# Replacements in a minibinder against NAC domain-containing protein 30

The target was the NAC domain of Arabidopsis thaliana NAC domain-containing protein 30.

Target sequence: MPPGFRFHPTEEELVGYYLDRKINSMKSALDVIVEIDLYKMEPWDIQARCKLGYEEQNEWYFFSHKDRKYPTGTRTNRATAAGFWKATGRDKAVLSKNSVIGMRKTLVYYKGRAPNGRKSDWIMHEYRLQNSELAPVQEEGWVVCRAFRK

Starting binder sequence: MKNIEDMTVEELKEEIKRLFDEYQKLLKELGIPIKVYLGENKLVVFKPTEDGNYEPIYEIKNNDEKTLKYLRHIVTVLQHKLEFYEEKAKQ

Modelled complex:
Amino acid sequence: MPPGFRFHPTEEELVGYYLDRKINSMKSALDVIVEIDLYKMEPWDIQARCKLGYEEQNEWYFFSHKDRKYPTGTRTNRATAAGFWKATGRDKAVLSKNSVIGMRKTLVYYKGRAPNGRKSDWIMHEYRLQNSELAPVQEEGWVVCRAFRK
Amino acid sequence: MKNIEDMTVEELKEEIKRLFDEYQKLLKELGIPIKVYLGENKLVVFKPTEDGNYEPIYEIKNNDEKTLKYLRHIVTVLQHKLEFYEEKAKQ
Repeated sequence: MPPGFRFHPTEEELVGYYLDRKINSMKSALDVIVEIDLYKMEPWDIQARCKLGYEEQNEWYFFSHKDRKYPTGTRTNRATAAGFWKATGRDKAVLSKNSVIGMRKTLVYYKGRAPNGRKSDWIMHEYRLQNSELAPVQEEGWVVCRAFRK
Repeated sequence: MKNIEDMTVEELKEEIKRLFDEYQKLLKELGIPIKVYLGENKLVVFKPTEDGNYEPIYEIKNNDEKTLKYLRHIVTVLQHKLEFYEEKAKQ
């Protein structure tokens, strides 16, 4: 895949086009973003599942459905079999034409069990649809994620 | 629109050029900088160099399985970009 044509959407495109269409259940001719259950997958499994088929891929995109059993807005940690994702920093707004269209959460993966986990180089940006920074965070629904290694 | 899976390499190349030309037009209307250019009669991707020239970074070649997969992906991504930026241009 040529560098200019690698799948590399902006945050505005990721939220305003891809996530919006996913939430509204709009059909697509080709699915470039796959669905992942984050509770059941380690970062290296995400890497394998989200391959787009070109020789060097350094970012992995996927949809994940949050349900109230695994809320992401009220706890900082999301456990997997081998470790956990931990939220870092404050959520940041995603803007389109100066309007908030979503929020981005940043998470870092740790290997092992909390609190003694070892920080890995896996980073995840998790995006939710939201049209105000002040709105309560929905506990349930689709998010789109970008995972990568630092 | 014709099903992407049924398009030949030449049809995909023509579609990519058409979609990319429309995409560039929309980006100009919206004031968004263009990052990558296509050549006229070939699908050669250029990027700007530090001295203000352009260097070729990829040329889409003949009909093999990888070529078809890459061309289909490019058409799909350009269609998504057009749909998004067309909506944005309408307000």

All structures and binding outcomes were predicted by computer, not measured.

## Design 1: E5D, F20L, F84I

In the starting binder, the first template, E5 grazed target L30, F20 contacted target F5, and F84 lay against target E12, E13, G16 and Y17. The variant was predicted to bind far less avidly than the template. No reliable complex emerged, possibly because the smaller side chains could not cover the same surfaces as the rings.

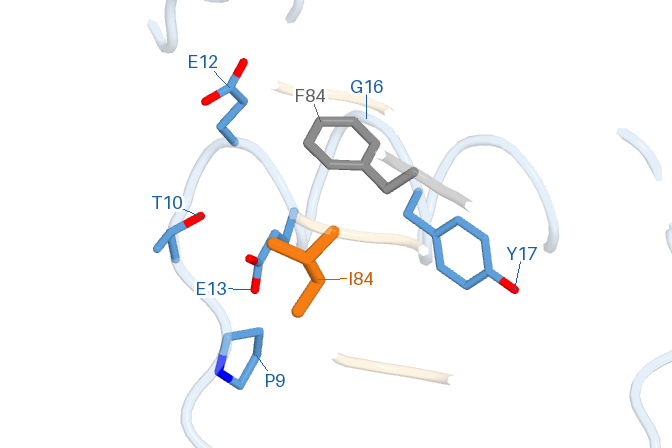
F84I near target E12, E13, G16 and Y17, overlaid on the template pose, with the old side chain gray, the new one orange and target residues blue. Throughout, dashed lines are the polar contacts of just the one model drawn; the text follows the consensus of the predictions, so the two can differ.

## Design 2: L38M, Y70F, H73L, K88L

Binder L38, Y70 and H73 touched target F5, M1 and F7, respectively. K88 formed a salt bridge with target E12 and met target K97 through packing and a backbone hydrogen bond. Much weaker binding was computed. The binder could not be placed with confidence, leaving the responsible replacement unidentified.

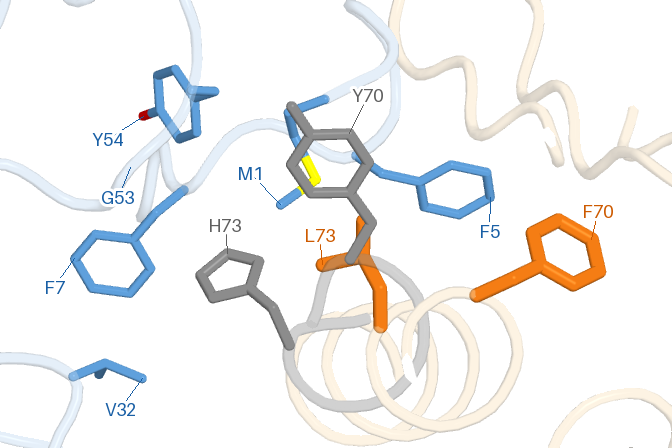
H73L and Y70F near target M1, F5, F7 and Y54, overlaid on the template pose.

## Design 3: Y70F, E83Y, K88V

Y70 touched target M1, and K88 engaged target E12 and K97. E83, on the second helix, hydrogen-bonded to target Y17 and paired with target R21. With these replacements, expected affinity was far lower. The docking was uncertain; losing the polar contacts of the E83 carboxylate may have contributed.

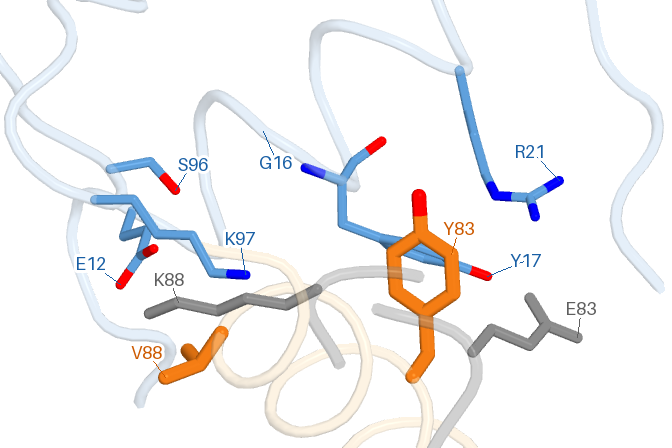
E83Y and K88V near target E12, Y17, R21 and K97, overlaid on the template pose.

## Design 4: K69Y, E83I, K88E

K69 had no persistent partner, whereas E83 held target Y17 and R21, and K88 held target E12 and K97. After these replacements, the modelled binder bound far more loosely and had no dependable orientation. Isoleucine could not hydrogen-bond through its side chain, and glutamate at 88 may have repelled target E12.

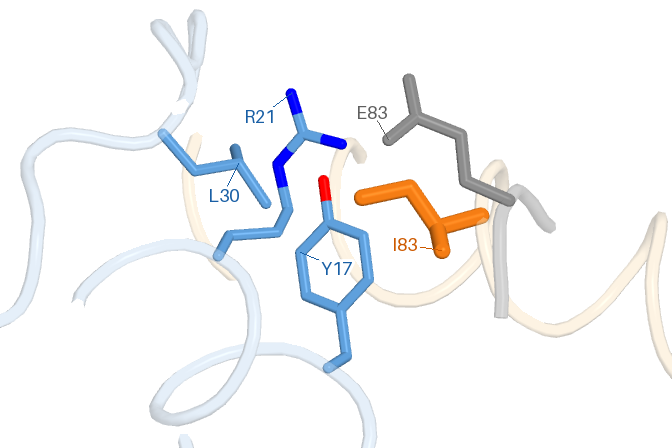
E83I beside target Y17, R21 and L30.

## Design 5: I57S, R72A, K81R

I57, on the second strand, contacted target P3, R72 had no lasting contact, and K81 formed a salt bridge with target E13. The predicted effect on binding was strongly negative. No trustworthy complex was obtained. Arginine preserved the charge at 81, so its bulk or the loss of nonpolar surface at 57 might have mattered.

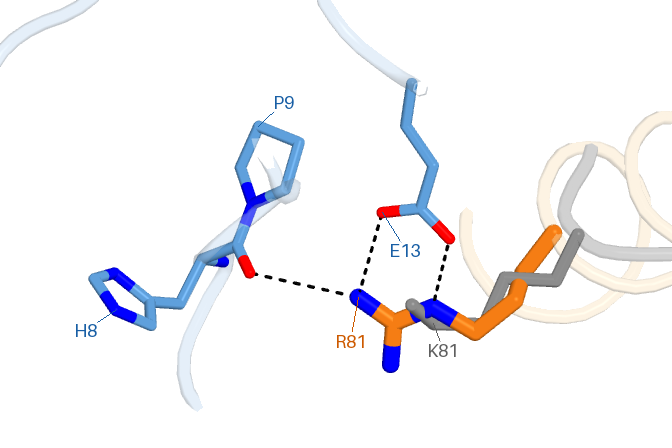
K81R beside target H8, P9 and E13.

## Design 6: T76A, Y85H

T76 rested against target L30, while Y85 lay against target E13 and hydrogen-bonded to it. The pair was predicted to strongly disfavor complex formation. The binding mode was unresolved. Alanine offered less surface, and histidine perhaps could not match the reach of the tyrosine hydroxyl.

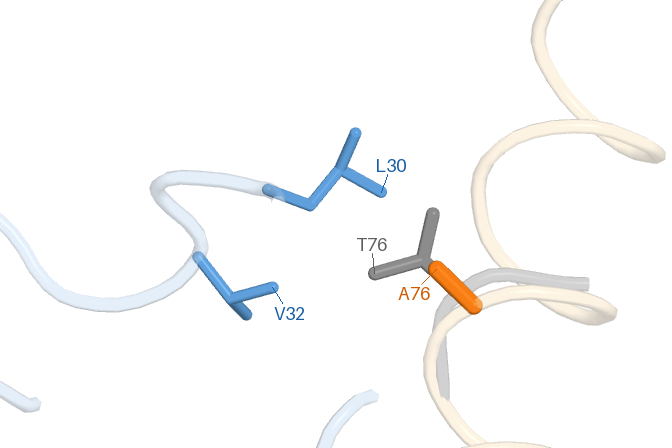
T76A beside target L30 and V32.

## Design 7: I57P, R72K, H80L, K88F

I57 touched target P3, R72 lacked a regular partner, and K88 engaged target E12 and K97. H80 nestled against target Y17 and Y18, hydrogen-bonding to the latter. This variant was expected to bind far less avidly than the template, and no credible arrangement was found. Leucine could not supply that hydrogen bond, and proline may have disturbed the strand.

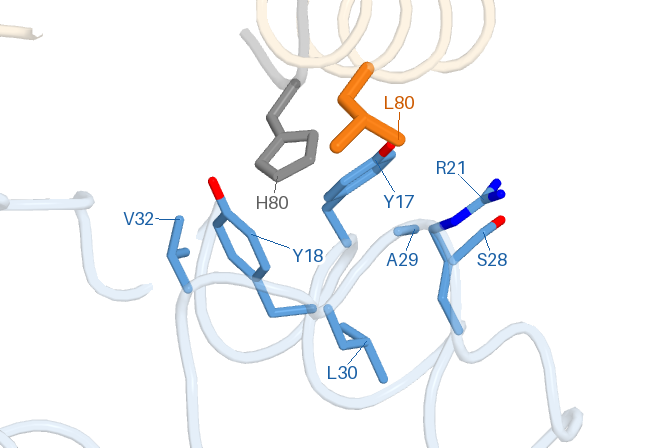
H80L beside target Y17, Y18 and V32.

## Design 8: R72M, F84Y, Y85R

R72 made no sustained contact, F84 covered the target helix around G16, and Y85 bonded to target E13. The calculation gave much weaker binding, without a well-defined complex. The close fit over a glycine may have left little room for an added hydroxyl, and arginine, although complementary to E13 in charge, lacked the tyrosine ring.

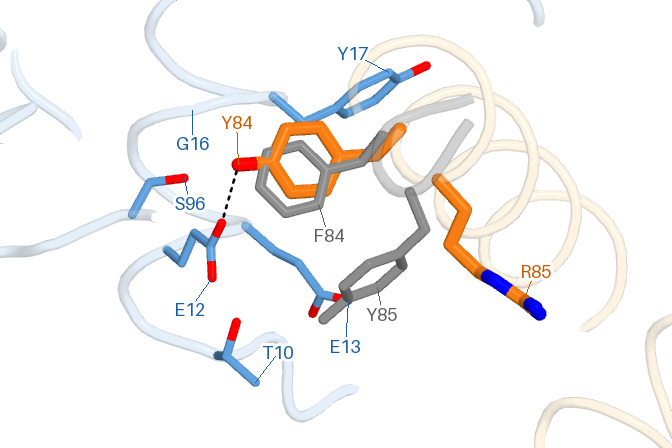
F84Y and Y85R beside target E12, E13, G16 and Y17.

## Design 9: V45I, I74S, F84M, Y85W

Binder V45 and I74 both contacted target F5, with I74 also reaching target M1. F84 and Y85 met the target helix bearing E13. Once these were replaced, predicted affinity fell sharply, and the placement became unreliable. Serine removed nonpolar surface beside F5, while methionine and tryptophan may have fitted the helix poorly.

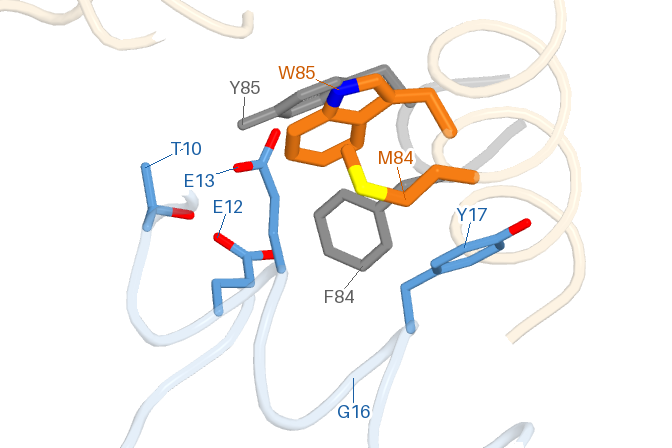
F84M and Y85W beside target E12, E13, G16 and Y17.

## Design 10: Y37F, L38P, E40S

In this binder loop, L38 contacted target F5, whereas Y37 and E40 had no consistent partners. After the replacements, the binder was predicted to bind more tightly, and it became the template.

The pose shifted. F37 brushed target P3 through R6, P38 brushed target P3 and G4, and S40 grazed target E56. Binder Y70 gained a hydrogen bond to the target F5 backbone, and V77 gained contacts with target F5 and F7. Binder F20 and V45 left F5, and Y58 left target P2. Proline may have reshaped the loop, and removing E40 may have eased repulsion from target E56, but neither effect was isolated.

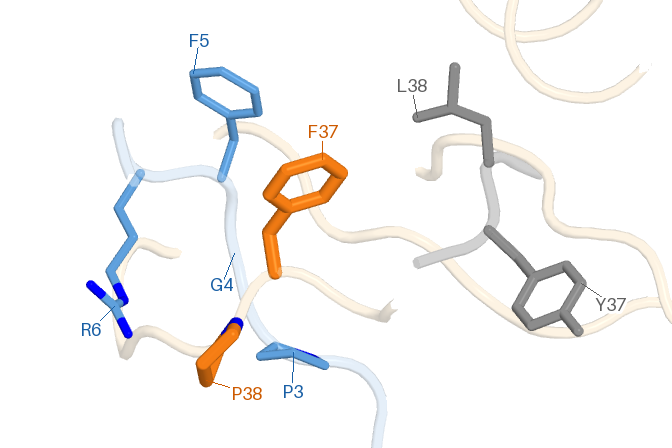
L38P and Y37F near target P3, G4, F5 and R6, with the old binder overlaid on the new pose.

## Design 11: P38H, G39I, H80M, K81Y

P38 and G39 lightly touched target P3 and G4. H80 engaged target Y17 and Y18, and K81 paired with target E13. The computed effect on binding was strongly negative, with no convincing complex. Plausible causes included an altered loop shape and the loss of polar anchors at 80 and 81.

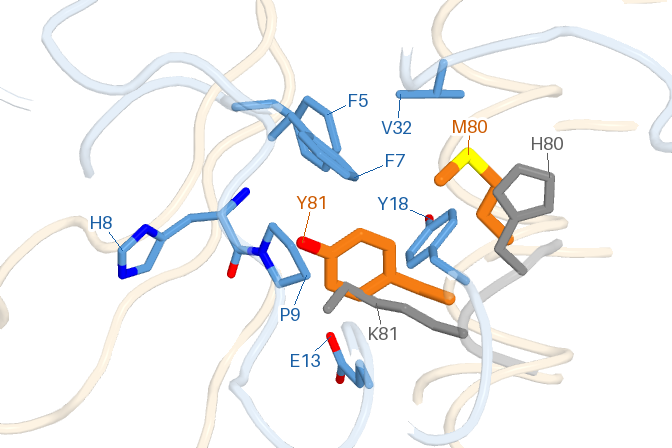
H80M and K81Y near target F7, E13 and Y18, overlaid on the template pose.

## Design 12: P56I, H73L

P56 had no stable target contact. H73 now lay against target F5 and Y54 and hydrogen-bonded to Y54. These replacements were predicted to favor complex formation and were carried forward.

L73 gave up the hydrogen bond but touched target V32 and L52 as well as F5 and Y54, suggesting that this hydrophobic patch suited an aliphatic side chain. I56 remained without a partner, although an indirect contribution was possible. H73L had also appeared in design 2, with different companions and a different template.

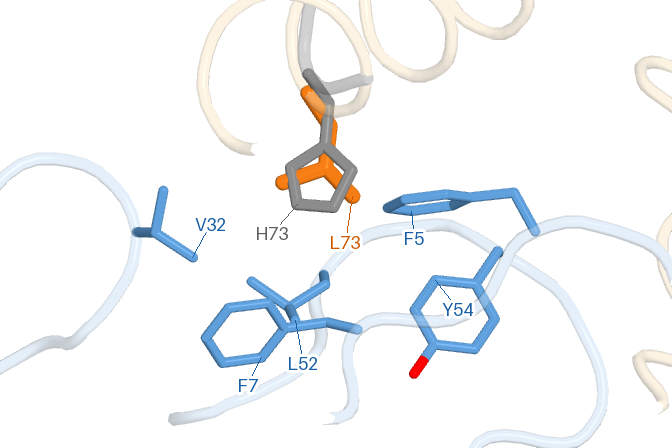
H73L among target F5, F7, V32, L52 and Y54.

## Design 13: S40R, V45N, E83V, K88N

S40 contacted target E56, and V45 contacted target P2. E83 still held target Y17 and R21, and K88 held target E12 and K97. The variant was predicted to bind far less avidly than the template and could not be docked reliably. As in designs 3 and 4, removing the E83 carboxylate was a possible cause.

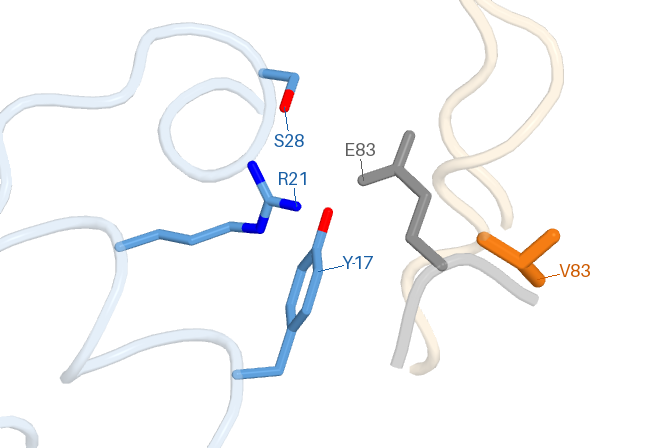
E83V near target Y17, R21 and S28, overlaid on the template pose.

## Design 14: V45R, Y70F, I74V, K88L

V45 touched target P2, Y70 touched target F5 and Y54, I74 touched target F5, and K88 engaged target E12 and K97. Tighter binding was computed, and this design became the template.

R45 extended along target P2, P3 and G4, while F70 and V74 kept their predecessors' partners. L88 retained the K97 contacts without the E12 salt bridge. Binder G39 gained a backbone hydrogen bond with target G4, and K47 reached target P2, whereas F37 lost target R6 and E83 lost its bridge to target R21. A closer grip on the target's N-terminal segment probably outweighed these losses, though no single replacement could be credited.

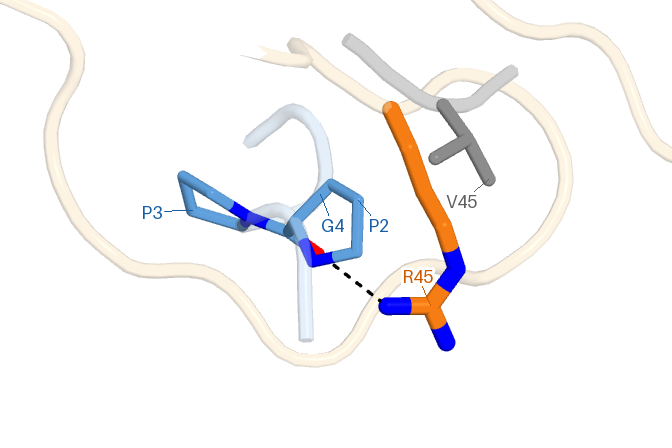
V45R beside target P2, P3 and G4.

## Design 15: F37D, N41F, V74W, V77M

F37 lay against target H8 and T10, and N41 skimmed target G4, F5 and Y54. V74 and V77 contacted target F5, with V77 also meeting target F7. With these replacements, modelled affinity was lower, and the template was retained.

D37 and F41 made only glancing contacts, while W74 and M77 kept the same partners. Binder E83 regained its bridge to target R21, but V44 lost its backbone hydrogen bond with target F5, and R45 lost target P3 and G4. Removing the F37 ring, or crowding F5 with larger side chains, may have loosened this region.

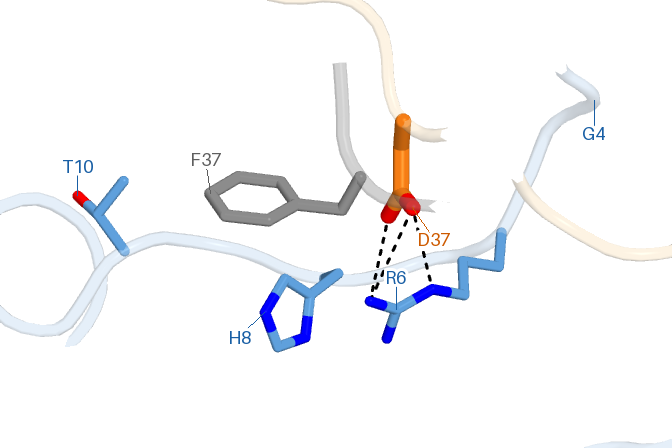
F37D beside target G4, R6, H8 and T10.

## Best design and target preferences

Design 14 was the best overall, with a confidently modelled interface and far stronger predicted binding than the starting binder. It combined Y37F, L38P, E40S, V45R, P56I, Y70F, H73L, I74V and K88L.

Final binder sequence: MKNIEDMTVEELKEEIKRLFDEYQKLLKELGIPIKVFPGSNKLVRFKPTEDGNYEIIYEIKNNDEKTLKFLRLVVTVLQHKLEFYEELAKQ

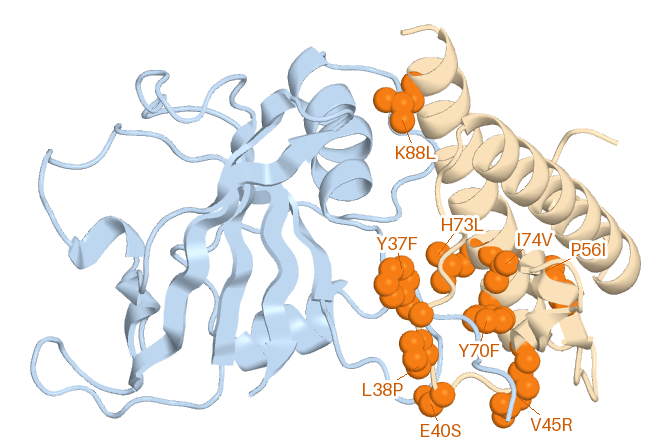
The final complex, with the target pale blue, the binder pale orange and side chains differing from the start as orange spheres.

The predictions favored backbone hydrogen bonds from binder P38, G39, V44 and F46 to target P3 through R6, supported by the long R45 side chain and an aromatic residue at 37. They favored hydrophobic F70, L73, V74 and V77 around target F5, with small polar S40 bonding to target E56 and positive K66 pairing with target E55.

On the binder's second helix, they favored H80 and E83 for hydrogen bonds to target Y18 and Y17, K81 and Y85 for target E13, and F84 over target G16. Every design altering one of these residues fared far worse, although always alongside other replacements. The salt bridges to target E12 and R21 appeared dispensable. With the same caveat about combined replacements, the predictions argued against substituting these helix anchors, placing an acid at 37, or enlarging the valines beside target F5.